FosB is a bacterial metallothiol transferase that inactivates the antibiotic fosfomycin. The site considered here lay in its C-terminal portion and consisted mostly of loops, with a small contribution from strands. The binder was a nanobody, numbered sequentially along its chain, as was the target. All structures and changes in binding described here were computed, and none was measured.

Target sequence: MTIELDHTIVPSRSQVKSAKLLAELLGVSWAEKSVGPFSPVYINSGLTLDFQETDEEFPIYHVCFRVTEDEFDTILDRIKAAGIKYRSTLRGRMDMQINTAFGGRMIYWNEPDGHQWEMLTVSYARQES

Starting nanobody: QVQLVESGGGLVQAGGSLRLSCAASGLTFSTYVMGWFRQAPGKEREFVAAILVNGRAGYADSVKGRFTISRDNSKNTQYLQMNSLKPEDTAVYYCAADKDIFPLPSDDYEYWGQGTQVTVSS

Predicted structure:
């Protein structure tokens, strides 16, 4: 299979602030401006999140980043250092706990526009045999 | 109206096994995340296991390797197979259901059963 998600647009009230925050937490490159009206966050060599500022209503996005165990540790340390609350479930309280139910580690947090970020080390998105 | 009814609880010796059942009515089992929680006297209710809509199962660390959650869509029923039981597994076990894709280890499930007592003696 050769289809890859190359980029997608994330609506924001402040694209520069939103892009900078996510990029700094993940430890990836970003730009205030590049091609078009976007502030890109370069998730990896093949995927870009393009933040686009808008005054219109927009739905809350949920995006999950699969990371290594070492990346999880580093990103979680940055989340804590930034004073960002995190939680072990999608809808639960900010319990500051790591979810290990699926064999790896997983947490959720919200960015300022309410989008729900998630990171995990073992995917649950597909059925195991 | 949604009902969740647990059964299969009882008294068992340490090292023994029990199989809990949760029969659901008033909901389409295949569109819900189904879970098990337990509450021991004087303690907070805690997550035990859940099975996602896609069939992926998740477990609390304290039960991994000993408990197995499964479901039977034709009977609108889920099961919790509990092996190698320990006295600390003694609790009231609750079945729960919710439409969200990942309420683990959340306790904010939409629907709850009335519970079944499991007692593990040493």
């Amino acid at each position: 299979m050769t289809i890859e998600l190359d980029h997608t647009i994330v609506p924001s009230r402040s694209q520069v602030k939103s892009a900078k925050l996510l990029a700094e937490l993940l430890g990836v490159s970003w730009a205030e401006k590049s091609v078009g009206p976007f502030s890109p966050v370069y998730i990896n060599s093949g995927l870009t999140l393009d933040f686009q500022e808008t005054d219109e209503e927009f739905p809350i996005y949920h995006v999950c980043f699969r990371v290594t165990e070492d990346e999880f540790d580093t990103i979680l340390d940055r989340i804590k250092a930034a004073g960002i609350k995190y939680r072990s479930t999608l809808r639960g309280r900010m319990d500051m706990q790591i979810n290990t139910a699926f064999g790896g580690r997983m947490i959720y947090w919200n960015e300022p526009d309410g989008h729900q970020w998630e990171m995990l080390t073992v995917s649950y998105a597909r059925q195991e045999s | 109206q949604v009902q969740l009814v647990e059964s299969g609880g009882g008294l068992v010796q340490a090292g023994g096994s029990l199989r809990l059942s949760c029969a659901a009515s008033g909901l389409t089992f295949s569109t819900y995340v189904m879970g098990w929680f337990r509450q021991a006297p004087g303690k907070e209710r805690e997550f035990v296991a859940a099975i996602l809509v896609n069939g992926r199962a998740g477990y609390a660390d304290s039960v991994k390797g000993r408990f197995t959650i499964s479901r039977d869509n034709s009977k609108n029923t889920q099961y919790l197979q509990m092996n190698s039981l320990k006295p600390e597994d003694t609790a009231v076990y609750y079945c729960a259901a919710d439409k969200d894709i990942f309420p683990l280890p959340s306790d904010d499930y939409e629907y709850w059963g009335q519970g079944t007592q499991v007692t593990v003696s040493s």

In the starting model, the nanobody's CDR2 lay against target A101, F102 and the stretch from S123 to E128, while CDR3 reached target T89, R91, N99, F102 and Y124. Each round made swaps in the parent, the best design up to that point, and was judged against it.

Round 1 swapped N to Q at position 54, R to Y at 56 and D to E at 98, and predicted binding was reduced. In the parent, CDR2 residues N54 and R56 hydrogen-bonded to the target backbone, R56 formed a salt bridge with target E128, and D98 in CDR3 formed another with target R91. The variant could not be placed reliably. Tyrosine cannot replace arginine's charge, but any of the swaps might have been responsible.

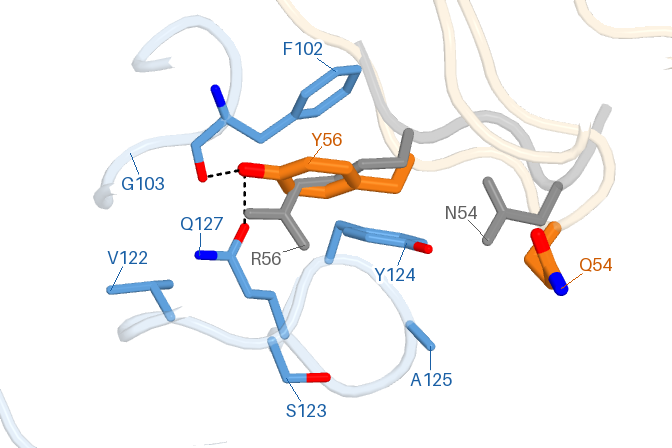
R to Y at 56 and N to Q at 54 near target F102, S123, Y124 and A125, with old side chains gray, new ones orange and target residues blue. Here and below, any dashes link polar atoms that lie close in one sampled model; the text follows the consensus of the predictions, so the two can differ.

Round 2 changed D to F at position 100 in CDR3 and came out behind in the prediction. The aspartate had packed against target R91 and paired with its charge. No trustworthy structure emerged, but losing that salt bridge was a plausible cause.

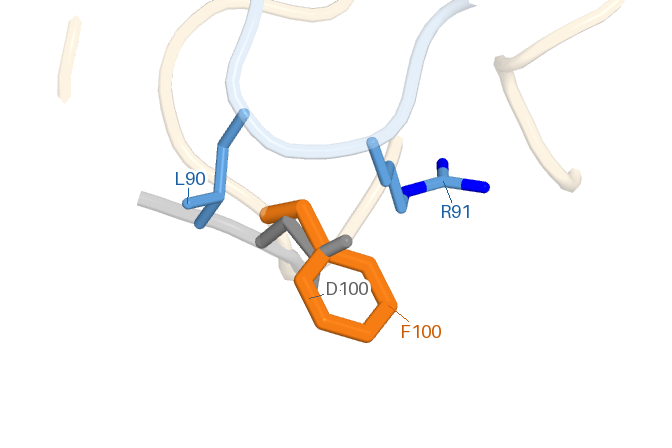
D to F at 100, with target L90 and R91.

Round 3 combined R to N at position 56, F to L at 102 and L to R at 104, for a predicted loss. Besides removing the charge at 56, it altered two hydrophobic CDR3 contacts: binder F102 on target Y124, and binder L104 on target F102. The binding geometry was uncertain, and the effects could not be separated.

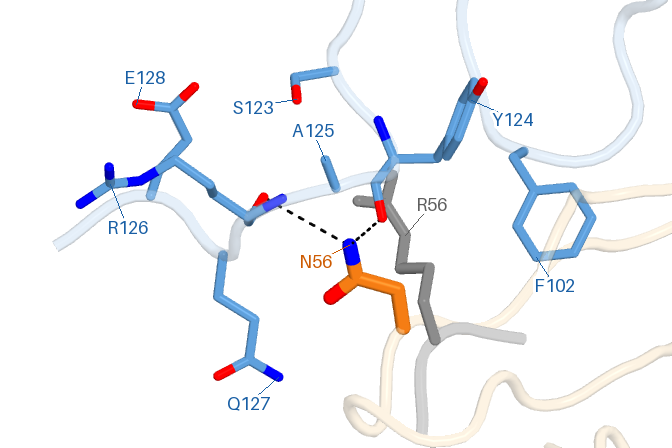
R to N at 56, with target F102, S123, Y124 and E128.

The swaps in round 4, A to T at position 57, G to A at 58 and I to F at 101, were predicted to impair binding. The two CDR2 residues had only grazed target A101 and F102, and I101 in CDR3 had no steady partner. Those sparse contacts did not explain the loss, and the variant gave no dependable model.

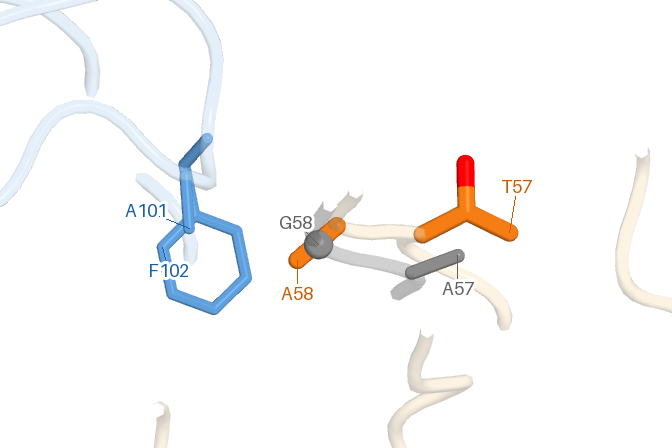
G to A at 58 and A to T at 57, with target A101 and F102.

Round 5 replaced P with G at position 105 in CDR3, and predicted binding improved. Proline had rested on target T89 and N99, whereas glycine merely brushed T89, and binder S106 also lost its packing there. However, the backbone of binder D108 gained a hydrogen bond to target R91. Releasing proline's constraint may have let the loop settle differently. This design became the parent.

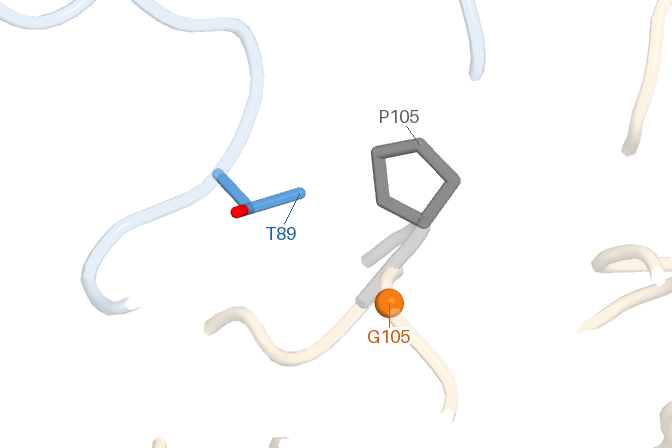
P to G at 105 beside target T89, with the old binder laid onto the new pose.

In round 6, F to P at position 102 left predicted binding essentially unchanged. In the current parent, the phenylalanine reached target N99, F102, M106, Y108 and Y124. Proline kept only Y124, while binder N54 gained contact with target Q127. The broader aromatic packing apparently offered little net advantage, and the parent was retained.

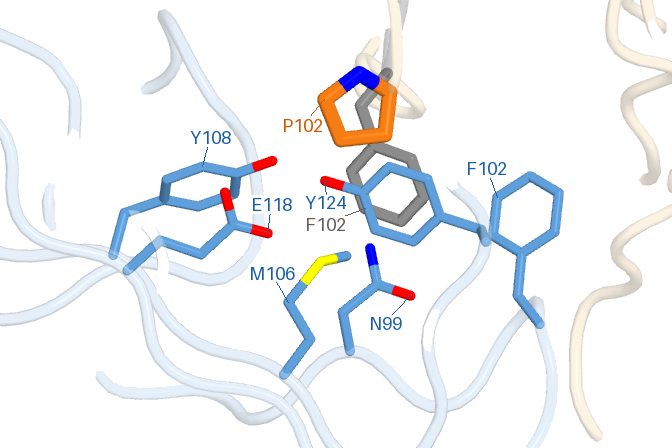
F to P at 102, with target N99, F102, M106, Y108 and Y124.

Round 7 combined F to P at position 102, L to I at 104 and G to R at 105, and came out ahead in the prediction. Proline now packed on target F102, M106 and Y124. Isoleucine kept leucine's contact with target N99 but not A101. Arginine lay along target T89 and R93 and formed a salt bridge with target D95, despite the like charge of R93 nearby. Elsewhere, binder R56 left target F102, and binder D108 traded its bond to R91 for packing on T89.

Since proline alone had been neutral, the new salt bridge was an attractive explanation, though it was not tested separately. All three swaps were carried forward.

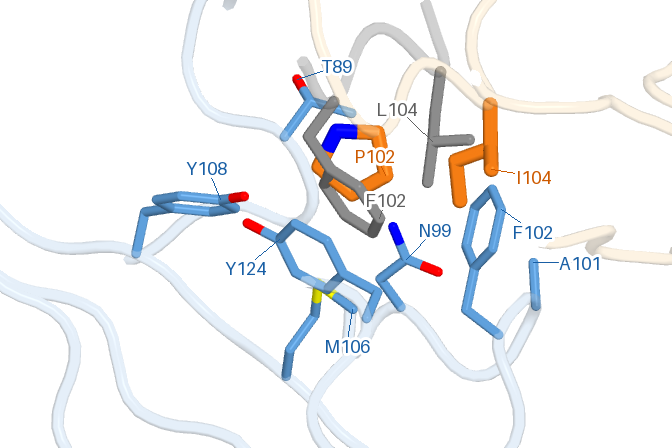
F to P at 102 and L to I at 104, with target N99, A101, F102, M106 and Y124.

Round 8 changed I to F at position 104, and predicted binding was reduced. Isoleucine had packed on target N99, and the ring added target S88, T89 and A101. More contact was therefore no guarantee of a gain. The bulky ring may have fitted poorly among these small or polar residues, so isoleucine stayed.

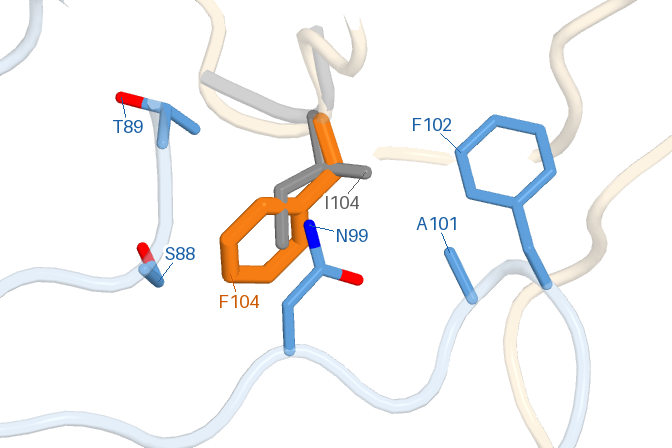
I to F at 104, with target S88, T89, N99 and A101.

Round 9, P to N at position 103 in CDR3, brought a predicted gain. Proline had no steady target contact, asparagine only skimmed target T89, and binder D108 lost its packing on that residue. The contacts did not account for the gain, which may have arisen from the loop's conformation. The swap entered the parent.

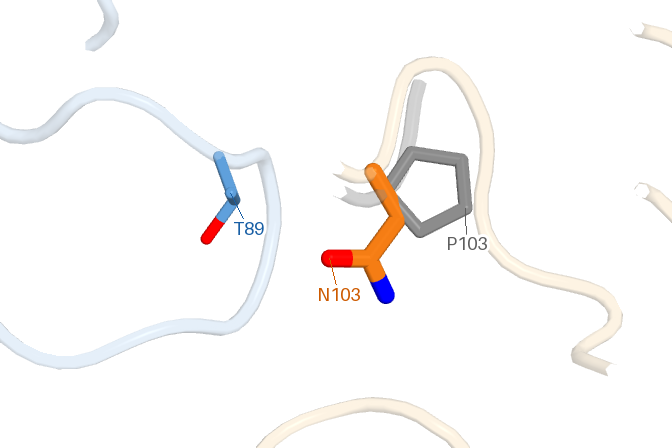
P to N at 103, with target T89.

Round 10 introduced R to N at position 56, Y to M at 59 and P to M at 102, and fell far behind in the prediction. Both methionines preserved their predecessors' contacts: a backbone bond to target A101 at 59, and at 102 a backbone bond to target N99 with packing on F102, M106 and Y124. Asparagine 56 hydrogen-bonded to target Y124 and Q127, but arginine's salt bridge to E128, packing on Y124 and bonds to the S123 and R126 backbone were gone. This made position 56 the likeliest cause, without isolating it.

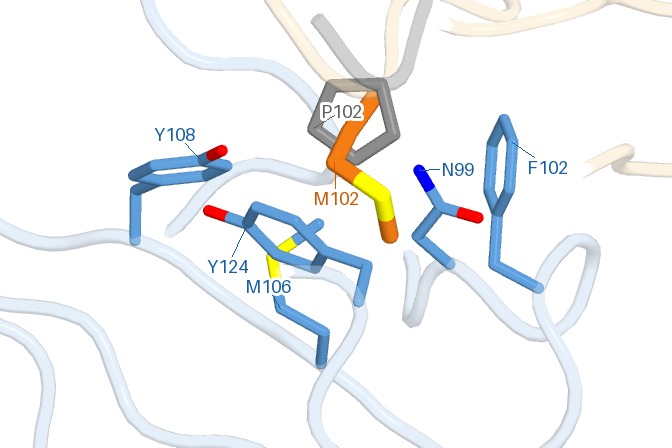
P to M at 102, with target N99, F102, M106 and Y124.

Round 11 swapped V to T at position 33, A to T at 57 and I to Y at 101, and was predicted to improve binding. Position 33 in CDR1 still had no steady contact, and 57 remained at the fringe of target A101 and F102. Tyrosine 101 packed on target L90, where isoleucine had only grazed L90, Y108 and Y124. A ring against leucine offered a reasonable explanation, although the threonines may have contributed. All three were kept.

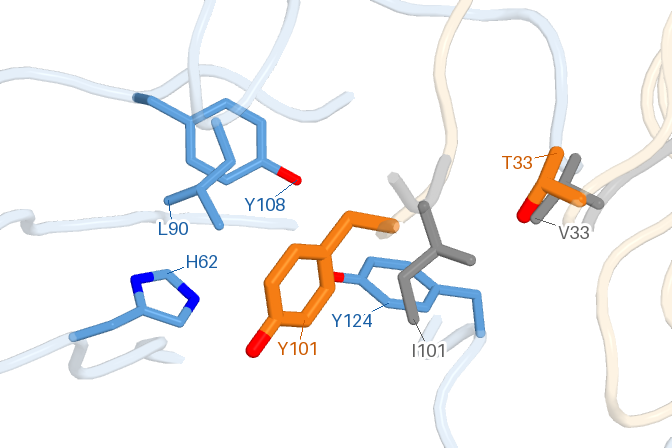
I to Y at 101 and V to T at 33, with target L90, Y108 and Y124.

With S to A at position 106 in round 12, predicted binding stayed about level. Neither side chain at this CDR3 position engaged the target steadily, so the hydroxyl seemed dispensable. Binder N54 gained a hydrogen bond to the target A125 backbone, but the parent stood.

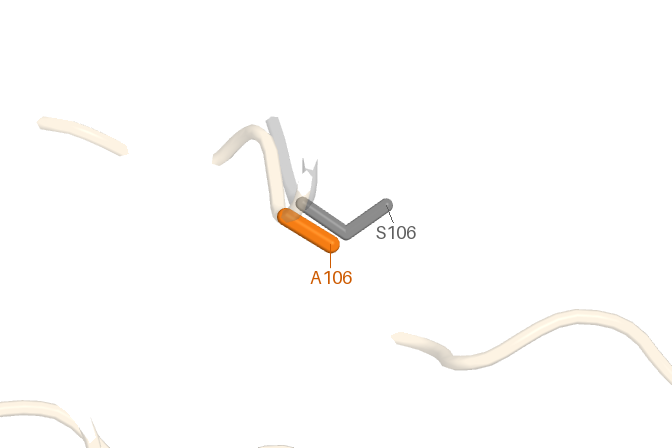
S to A at 106, with no target residue close enough to be drawn.

Round 13 made T to D at position 31, S to A at 106 and D to E at 107, with no appreciable predicted change. Positions 31, in CDR1, and 106 had no steady partners, and glutamate 107 preserved aspartate's salt bridge with target R93, suggesting that either acid could serve. Binder N54 and R105 gained bonds to the target backbone, while binder I104 lost contact with target S88. None of these swaps was kept.

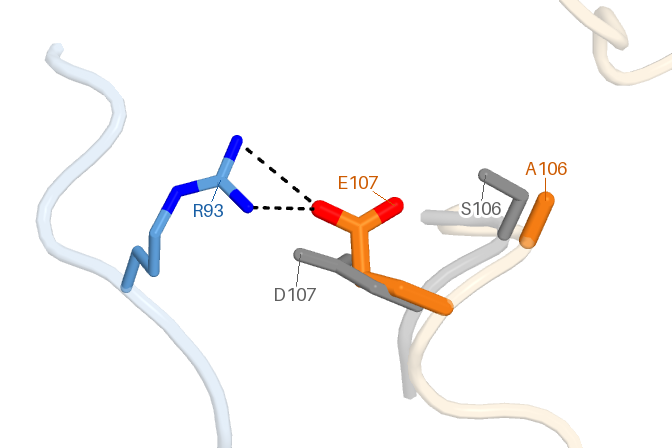
D to E at 107 and S to A at 106, with target R93.

Round 14 changed P back to F at position 102, producing a large predicted loss. Proline had packed on target F102, M106 and Y124, and the variant could not be positioned with confidence. The two residues had been about equivalent in round 6, so the intervening swaps had probably left the loop dependent on proline's shape or rigidity. Proline was retained.

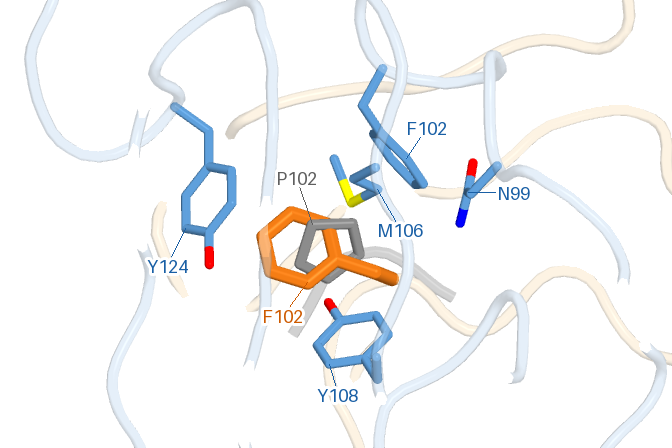
P to F at 102, with target F102, M106, Y108 and Y124.

Round 15 swapped N to D at position 54, G to S at 58 and Y to Q at 59, and predicted binding was greatly reduced. In the parent, N54 bonded to the target Y124 backbone and packed on Q127, G58 skirted target A101 and F102, and Y59 paired backbones with A101. Aspartate lacks asparagine's side-chain hydrogen-bond donor, and serine adds bulk, but without a reliable structure the cause remained open.

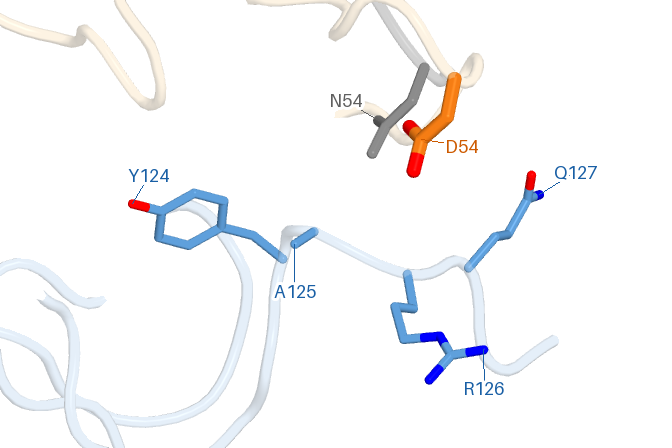
N to D at 54, with target Y124, A125, R126 and Q127.

The best design overall was that of round 11, which differed from the start by T33, T57, Y101, P102, N103, I104 and R105. It came out far ahead of the start in the prediction, with a moderately confident interface.

Final nanobody: QVQLVESGGGLVQAGGSLRLSCAASGLTFSTYTMGWFRQAPGKEREFVAAILVNGRTGYADSVKGRFTISRDNSKNTQYLQMNSLKPEDTAVYYCAADKDYPNIRSDDYEYWGQGTQVTVSS

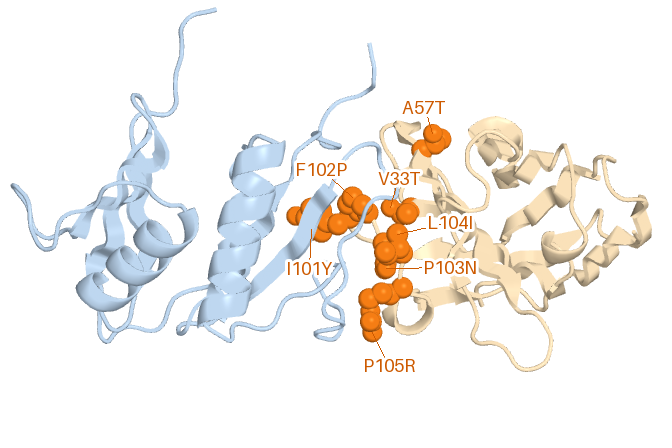
The final complex, with the target pale blue, the binder pale orange and side chains that differ from the start as orange spheres.

Against this target, the predictions favored a hydrophobic center flanked by matched charges. Binder L52 and P102 covered target F102 and Y124, with P102 also reaching M106, while Y101 met target L90 and I104 met target S88 and N99. Arginines at binder positions 56 and 105 paired with target E128 and D95, and acids at 100 and 107 with target R91 and R93. Binder N54, Y59 and K64 added hydrogen bonds to the target backbone, and glycine at 103's neighbor 105 or asparagine at 103 showed that replacing a proline could help without adding much contact.

The predictions argued against phenylalanine at 100, at 104 and, in the remodelled loop, at 102. Every variant that altered N54, R56, G58 or Y59 also fell behind, though always with several swaps at once. Position 106 accepted serine or alanine, and 107 accepted either acid.